The target is the SlyX protein of Gammaproteobacteria: MSEERFQDLEMKVSFLDDAVNSLNQTVTYQQLQIEELKKQLRHSHKQLIQLKDSTKIQDEHEPPPHY

The starting design is a 94-residue minibinder: MSSSSSSAIKRKLEAELKKLQNIAETNEEIIEYLKDLLDIVVDDDDDDDDDDDDDDDDVDDVGDQISKELAQPEETRPKIDAVLELPGELLAEA

Folding the sequences together gives this model.
């Protein structure tokens, strides 16, 4: 009979659940910050567009005609 | 203590492990993305190991922002790794 051991296990599982939820919130918030950073960089700097070109092989977009 | 209690804990631990693996994978993707971004921004600045850090404070604001964003997922990584050990250990006891 391991009632004390089982209750200890349940307490550890509860701590695990709390830790997992906290980490999930942290990582989700980081993803949102990255999306916001990506939008700002794409809007403000062509370096982000050139990053997309250097990581993508063959971007076959023709430049728009200048007038 | 019924045998269904042990089975419920086991299913809970397996669910938590899967969540942790997804969190870890996402955290690593964020780190890789930010490092790739930082490499592009820093390469424009000629990232030599020169001792002379005679730079303007406001130069490379984008690089500083990326570096700040990188601190969070890198700090989160050891926390995830420590928690990742728990489900397997607890499953062995269950």
């Amino acid at each position: 009979m391991s009632e004390e051991r089982f209750q200890d296990l349940e307490m550890k599982v509860s701590f695990l659940d709390d830790a997992v939820n906290s980490l999930n919130q942290t990582v989700t918030y980081q993803q949102l910050q990255i999306e916001e950073l990506k939008k700002q960089l794409r809007h403000s700097h062509k370096q982000l567009i050139q990053l997309k070109d250097s990581t993508k092989i063959q971007d076959e977009h023709e430049p728009p005609p200048h007038y | 203590m019924s045998s269904s209690s042990s089975s419920a804990i086991k299913r809970k631990l397996e669910a938590e492990l899967k969540k942790l693996q997804n969190i870890a994978e996402t955290n690593e993707e964020i780190i890789e993305y930010l490092k790739d971004l930082l490499d592009i921004v820093v390469d424009d600045d000629d990232d030599d190991d020169d001792d002379d850090d005679d730079d303007d404070d406001d130069v490379d604001d984008v690089g500083d922002q990326i570096s700040k964003e990188l601190a969070q997922p890198e700090e989160t990584r050891p926390k995830i790794d420590a928690v990742l050990e728990l489900p397997g250990e607890l499953l062995a006891e269950a």

The site is a long helical stretch of SlyX, where nonpolar target residues such as Phe6, Leu16, Val20, Leu23, Ile34 and Leu41 are interspersed with polar ones. Two binder helices run along it in opposite directions. All structures and binding effects described here are computed, not measured.

Each step is compared with the template, the best design so far, and its replacements are discarded unless stated otherwise. Residues belong to the binder unless identified as the target's.

The first step changes Leu13 to Phe and Glu69 to Pro. Leu13 rests on target Val13, and Glu69 on target Gln33. Should the binder carry both replacements, its affinity is predicted to fall sharply. No reliable binding arrangement emerges. Proline may disrupt the second helix and phenylalanine may crowd the first, but their effects cannot be separated.

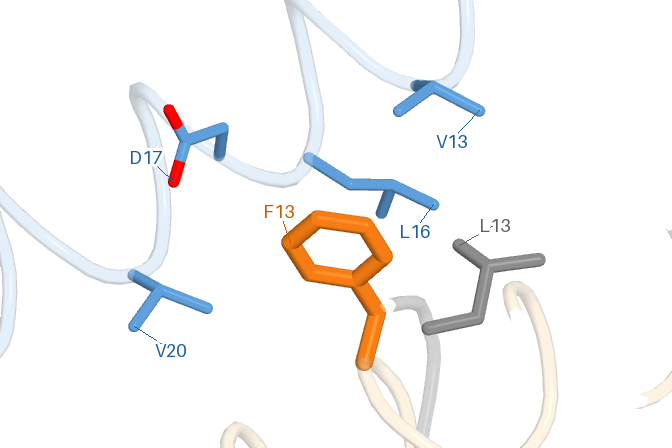
Leu13 to Phe, with the old side chain gray, the new one orange, and target Val13, Leu16, Asp17 and Val20 blue. These views use one predicted model apiece and draw its polar contacts as dashes; the text follows the consensus of the predictions, so the two can differ.

The next step changes Val83 to Leu and Leu90 to Thr in the second helix. Val83 meets target Ala19 and Leu23, while Leu90 meets target Leu9 and Lys12. Predicted affinity for this pair is compromised. The binder cannot be placed with confidence, perhaps because leucine is too large for its space or threonine offers too little nonpolar surface.

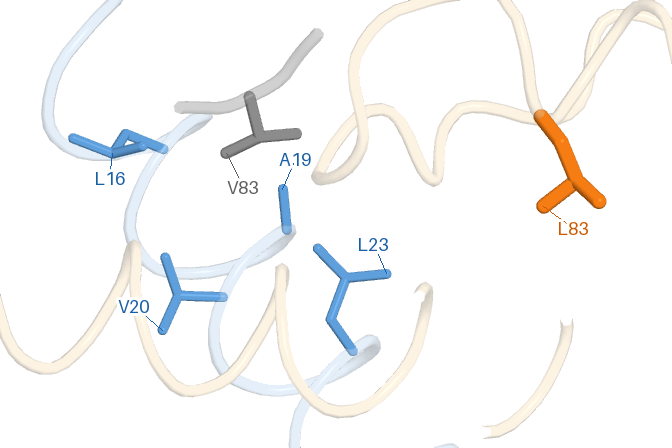
Val83 to Leu, superimposed on the template's pose, with target Leu16, Ala19, Val20 and Leu23.

Ser5 to Arg replaces a small residue that touches target Phe6 from the start of the first helix. The prediction leaves the binder holding the target more tightly. Arg5 retains that contact and forms salt bridges with target Glu3 and Glu10, while Ser6 also reaches target Phe6. A long, positively charged side chain apparently suits this acidic patch. Arg5 joins the template.

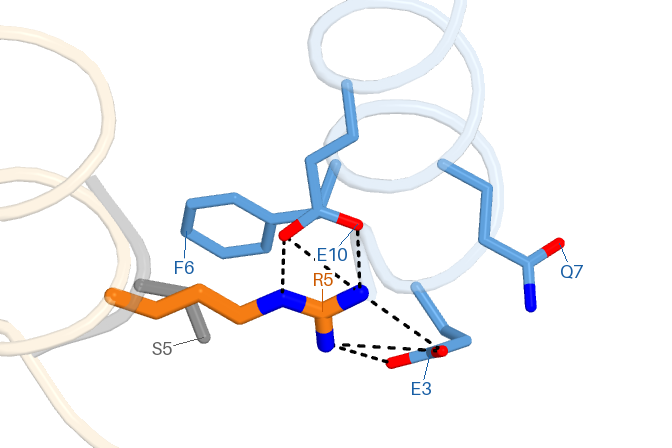
Ser5 to Arg, with the old binder superimposed on the new pose beside target Glu3, Phe6, Gln7 and Glu10.

Ile40 to Phe and Val83 to Phe put an aromatic ring on each helix. Ile40 has no stable partner, whereas Val83 lies against target Ala19 and Leu23. With both in place, modelled binding is much weaker than for the template. No dependable pose is found. This recurs with both larger residues at position 83, suggesting limited room, although neither is tested alone.

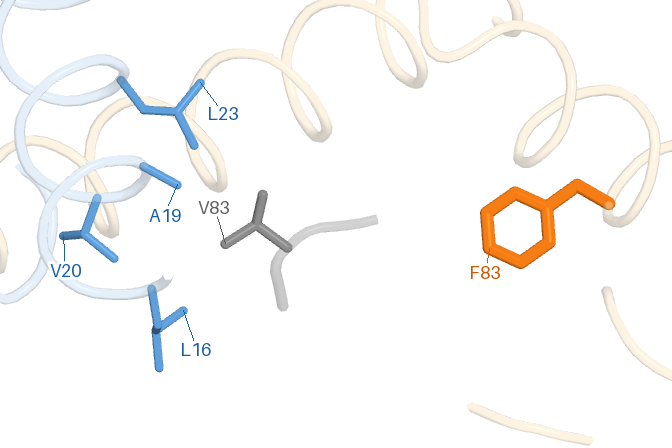
Val83 to Phe, superimposed on the template's pose, with target Leu16, Ala19, Val20 and Leu23.

Ile9 to His and Asp44 to Tyr alter opposite ends of the first helix. Ile9 contacts target Phe6 and Glu10, and Asp44 makes no lasting contact. Computed binding after these replacements is reduced. The binder shifts, with His9 only grazing target Val13 and Tyr44 meeting target Leu48. Polar histidine may be a poor substitute for isoleucine against the target's aromatic ring.

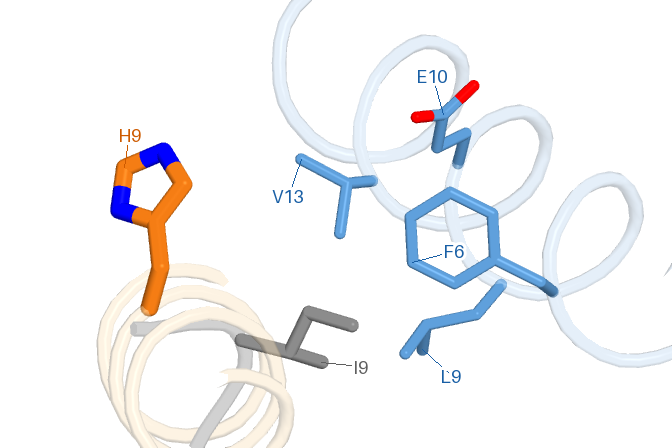
Ile9 to His, with target Phe6, Leu9, Glu10 and Val13.

Glu29 to Met removes a charge from a first-helix position with no consistent target contact. Should the binder carry it, affinity is expected to drop steeply. Met29 also lacks a partner, yet the binder adopts a different pose. The residue's contacts do not explain the loss.

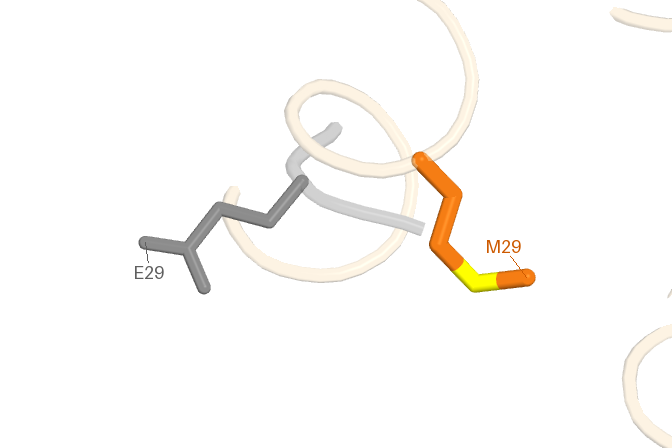
Glu29 to Met, with the old binder superimposed on the new pose and no target residue near enough to draw.

Val41 to Leu lengthens another first-helix side chain without a regular partner. Predicted affinity is essentially unaltered. Leu41 just brushes target Leu48, probably burying too little surface to matter.

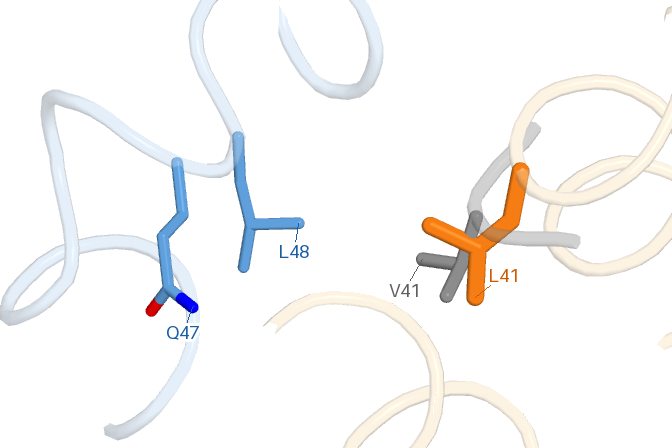
Val41 to Leu, with target Gln47 and Leu48.

Asp44 to Ile is paired with Pro73 to Val. Asp44 has no persistent contact, and Pro73, in the second helix, sits against target Gln30. In the model, the pair leaves the binder binding more tightly. Ile44 reaches target His45, and Val73 keeps target Gln30. Val41 takes over from Leu37 against target Leu41, Val62 gains target Gln40, and Glu69 gains target Gln33. New nonpolar packing or a more regular helix without proline could be responsible. Both replacements enter the template.

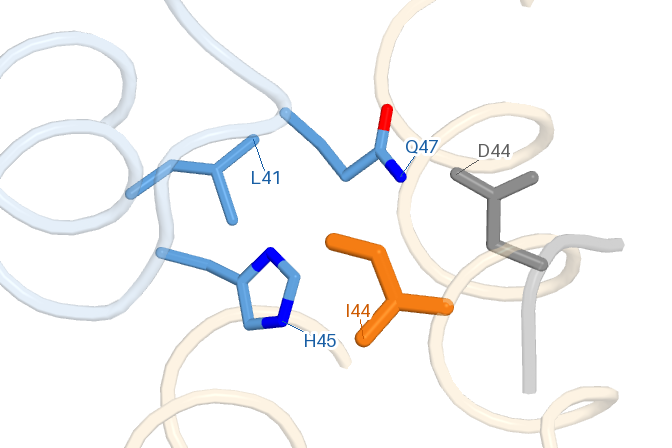
Asp44 to Ile, with the old binder superimposed on the new pose beside target Leu41, His45 and Gln47.

Ile40 to Thr and Ile80 to Glu make two positions polar. Ile40 now touches target Leu51, and Ile80 covers target Leu23. With these in place, predicted binding is far weaker than for the template. The pose changes, and neither new residue holds a contact. Burying a charge against leucine is costly, making Glu80 a plausible cause, though Thr40 may contribute.

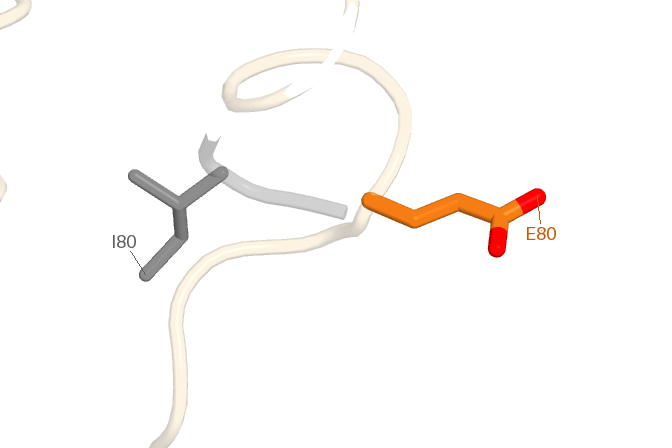
Ile80 to Glu, with the old binder superimposed on the new pose and no target residue within drawing range.

Thr26 to Tyr accompanies Gln65 to Met. Thr26, midway along the first helix, spans target Val27 and Gln31, while Gln65 skims target Leu37 from the second. Modelled binding after this step is reduced. Met65 settles against target Leu37, but Tyr26 keeps only target Val27. The large ring may fit less well than compact threonine, outweighing any benefit from methionine.

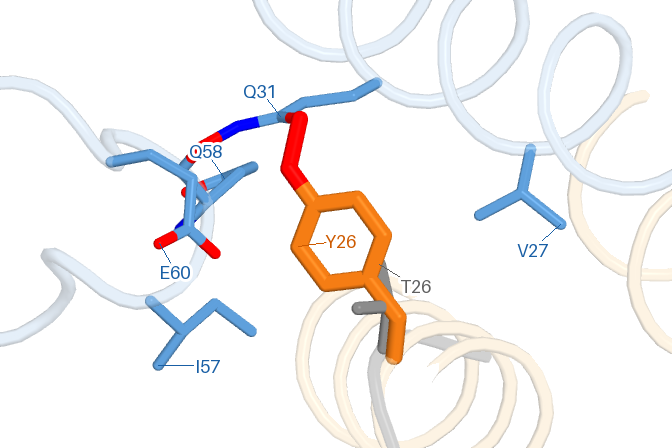
Thr26 to Tyr, with target Val27, Gln31, Ile57, Gln58 and Glu60.

Ser3 to Trp and Arg5 to Phe place rings near the N-terminus. Ser3 has no stable contact, while Arg5 engages target Glu3, Phe6 and Glu10. Should the binder carry both, its computed affinity falls. Trp3 finds no partner, Phe5 retains only target Phe6, and Ile9 loses target Glu10. Loss of the salt bridges is the likely reason, consistent with the earlier gain from arginine alone.

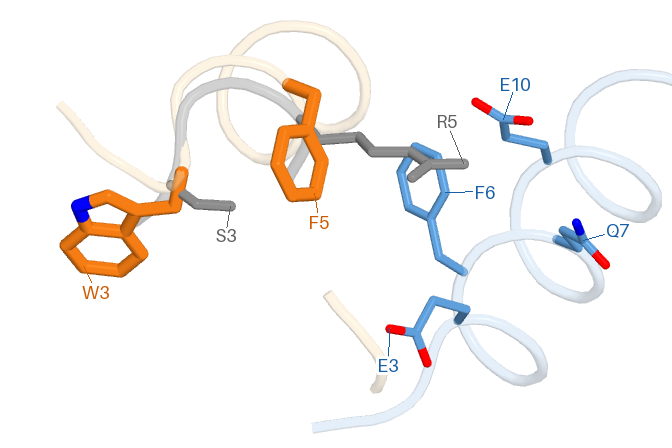
Arg5 to Phe and Ser3 to Trp, with target Glu3, Phe6, Gln7 and Glu10.

Ile30 to Val and Tyr33 to Phe trim neighbouring first-helix side chains. Ile30 contacts target Gln30, Gln31 and Ile34, and Tyr33 contacts target Ile34 and Lys38. Predicted affinity for the pair is compromised. Phe33 keeps its partners, but Val30 retains only target Ile34. Leu37 displaces Val41 at target Leu41, Ile44 loses target His45, and Val62 loses target Gln40. These distant changes may matter more than the local trimming.

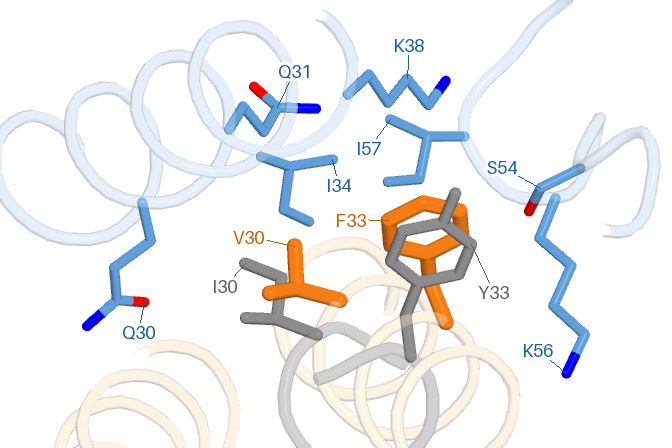
Tyr33 to Phe and Ile30 to Val, with target Gln30, Gln31, Ile34, Lys38, Ser54, Lys56 and Ile57.

Ile30 to Ser comes with Val62 to Ile. Ile30 lies against target Gln30, Gln31 and Ile34, and Val62, in the second helix, against target Gln40 and Leu41. Together they are expected to leave the binder more tightly bound. Ser30 only grazes target Gln31 and Ile34, while Ile62 keeps valine's partners. Isoleucine may fill that space better, but the contacts do not establish the cause. Both replacements are carried forward.

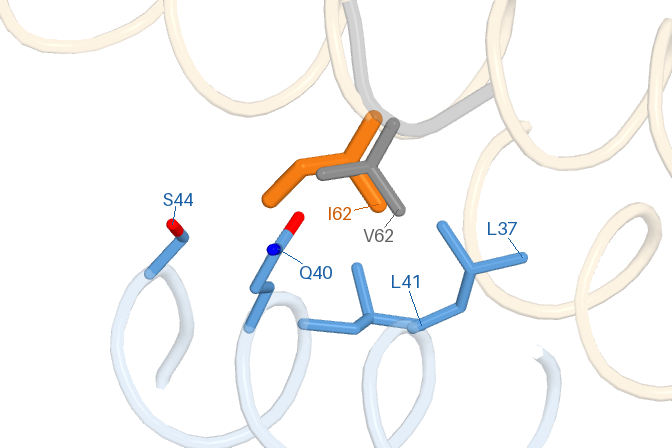
Val62 to Ile, with target Leu37, Gln40, Leu41 and Ser44.

Ile23 to Leu is combined with Ala94 to Val. Ile23 meets target Leu23, Asn24 and Val27 from the first helix, and the terminal Ala94 brushes target Met1 and Leu9. With both in place, modelled binding is about the same as for the template. Both positions keep their partners, although Ser6 loses target Phe6 and Ile40 loses target Leu51. These conservative nonpolar exchanges appear to be tolerated.

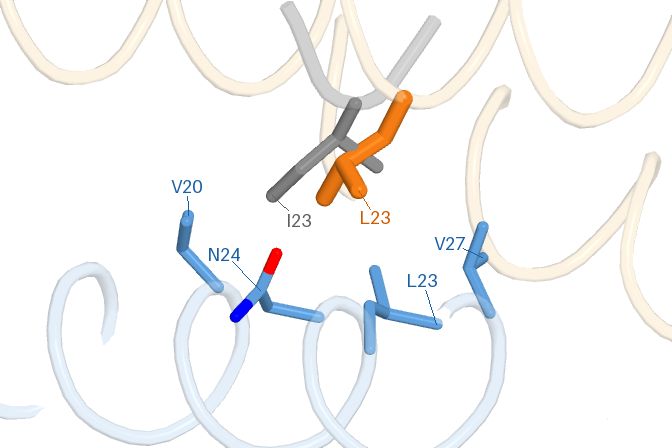
Ile23 to Leu, with target Val20, Leu23, Asn24 and Val27.

Ser6 to Arg adds a charge beside Arg5, at a position touching target Phe6. Predicted binding after the replacement is effectively unchanged. Arg6 keeps that contact but forms no salt bridge, suggesting that arginine helps here only when it reaches an acidic partner.

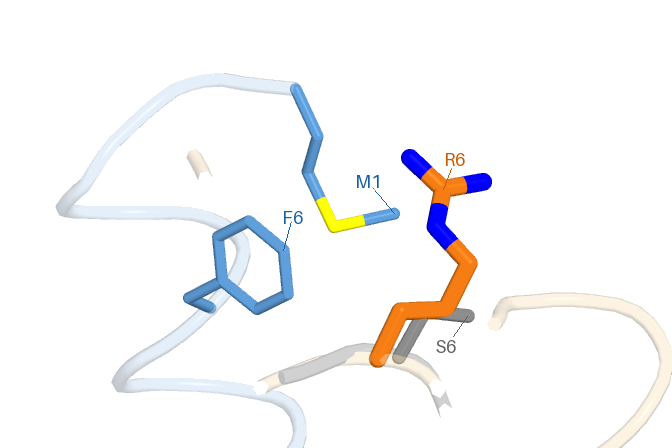
Ser6 to Arg, with target Met1 and Phe6.

Leu20 to Phe and Val73 to Ala enlarge one side chain and shrink another. Leu20 rests on target Val20 from the first helix, and Val73 on target Gln30. Should the binder carry both, its affinity is predicted to fall greatly. Phe20 spreads across target Leu16, Val20 and Leu23, while Ala73 scarcely reaches target Gln30. Val83 loses target Leu23, Leu86 loses target Leu16, and Ile40 loses target Leu51. The ring may gain its contacts by pushing the second helix off the same leucines, though alanine could share responsibility.

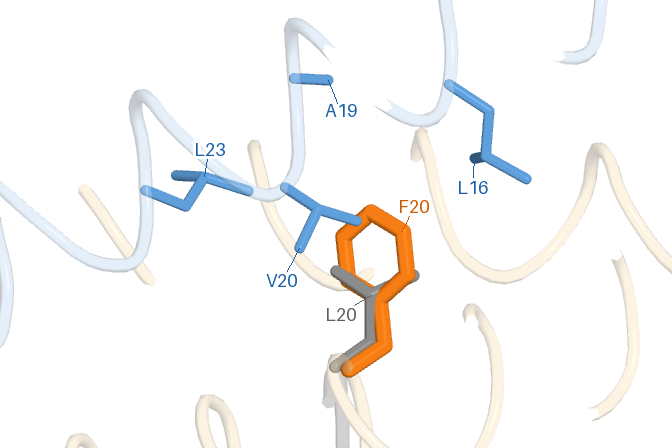
Leu20 to Phe, with target Leu16, Ala19, Val20 and Leu23.

Gln65 to Glu and Val73 to Thr change polarity with little change in shape. Gln65 contacts target Leu37, and Val73 contacts target Gln30. Computed affinity for the pair is essentially unaltered. Glu65 touches its partner more lightly, and Thr73 preserves its contact. Similar shapes probably account for the tolerance.

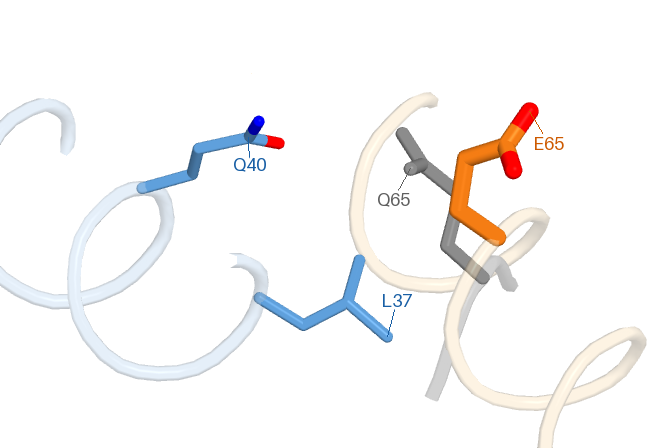
Gln65 to Glu, with target Leu37 and Gln40.

Glu25 to Asp and Ser30 to Pro both fall within the first helix. Glu25 has no regular partner, and Ser30 lightly touches target Gln31 and Ile34. In the prediction, the pair leaves the binder binding far less tightly. Pro30 and Glu69 meet target Ile34, Gln72 gains a backbone hydrogen bond with target Gln30, and Ile66 loses target Leu37. Proline lacks the amide hydrogen that a helix needs and aspartate is a poor helix former, so distortion may outweigh the new contacts.

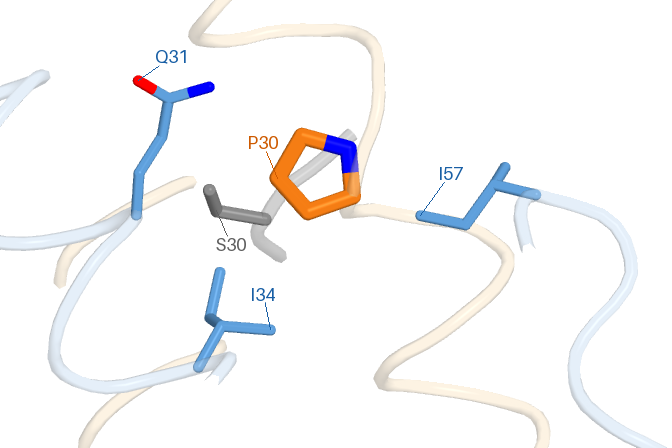
Ser30 to Pro, with target Gln31, Ile34 and Ile57.

The best design overall carries Ser5 to Arg, Ile30 to Ser, Asp44 to Ile, Val62 to Ile and Pro73 to Val. Its predicted binding is far stronger than that of the starting design, and its interface is modelled with confidence.

Its sequence is: MSSSRSSAIKRKLEAELKKLQNIAETNEESIEYLKDLLDIVVDIDDDDDDDDDDDDDDVDDIGDQISKELAQVEETRPKIDAVLELPGELLAEA

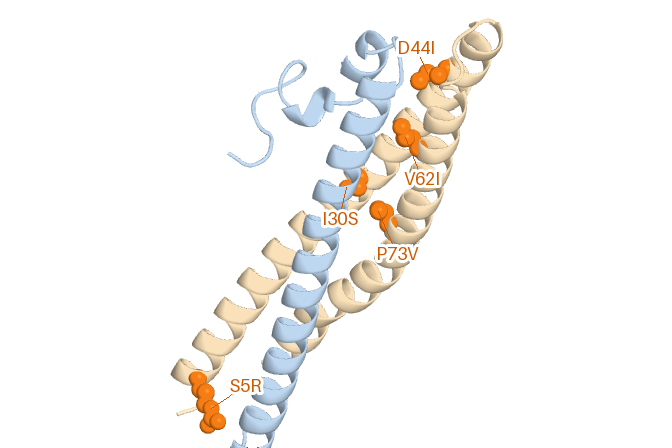
The final complex, with the target pale blue, the binder pale orange and side chains that differ from the start shown as orange spheres.

The predictions favor two unbroken helices that present mostly aliphatic side chains to the target's nonpolar stripe. Ile9, Leu13, Leu20 and Ile23 follow it from target Phe6 to Val27, while Ile80, Val83, Leu86 and Leu90 flank it between target Leu23 and Leu9. Farther along, Tyr33 and Leu34 cover target Ile34, Ile40, Val41 and Ile62 gather around target Leu41, and Ile44 meets target His45.

Polar residues are favored where they have partners. The clearest case, and the only gain isolated to one replacement, is Arg5 between target Glu3 and Glu10. Lys12 also pairs with target Asp17, Glu93 pairs with target Lys12, and Thr76 hydrogen-bonds to target Gln30. Position 30 can be as small as serine, at least alongside Ile62, position 23 accepts isoleucine or leucine, and position 73 accepts valine or threonine.

The predictions disfavor proline at positions 30 and 69, aromatic rings at 5, 13, 20 and 26, extra bulk at 83, and polar replacements at 9, 40, 80 and 90, although all of this evidence comes from paired replacements. They also favor keeping Glu29 over methionine, even though it makes no lasting contact with the target.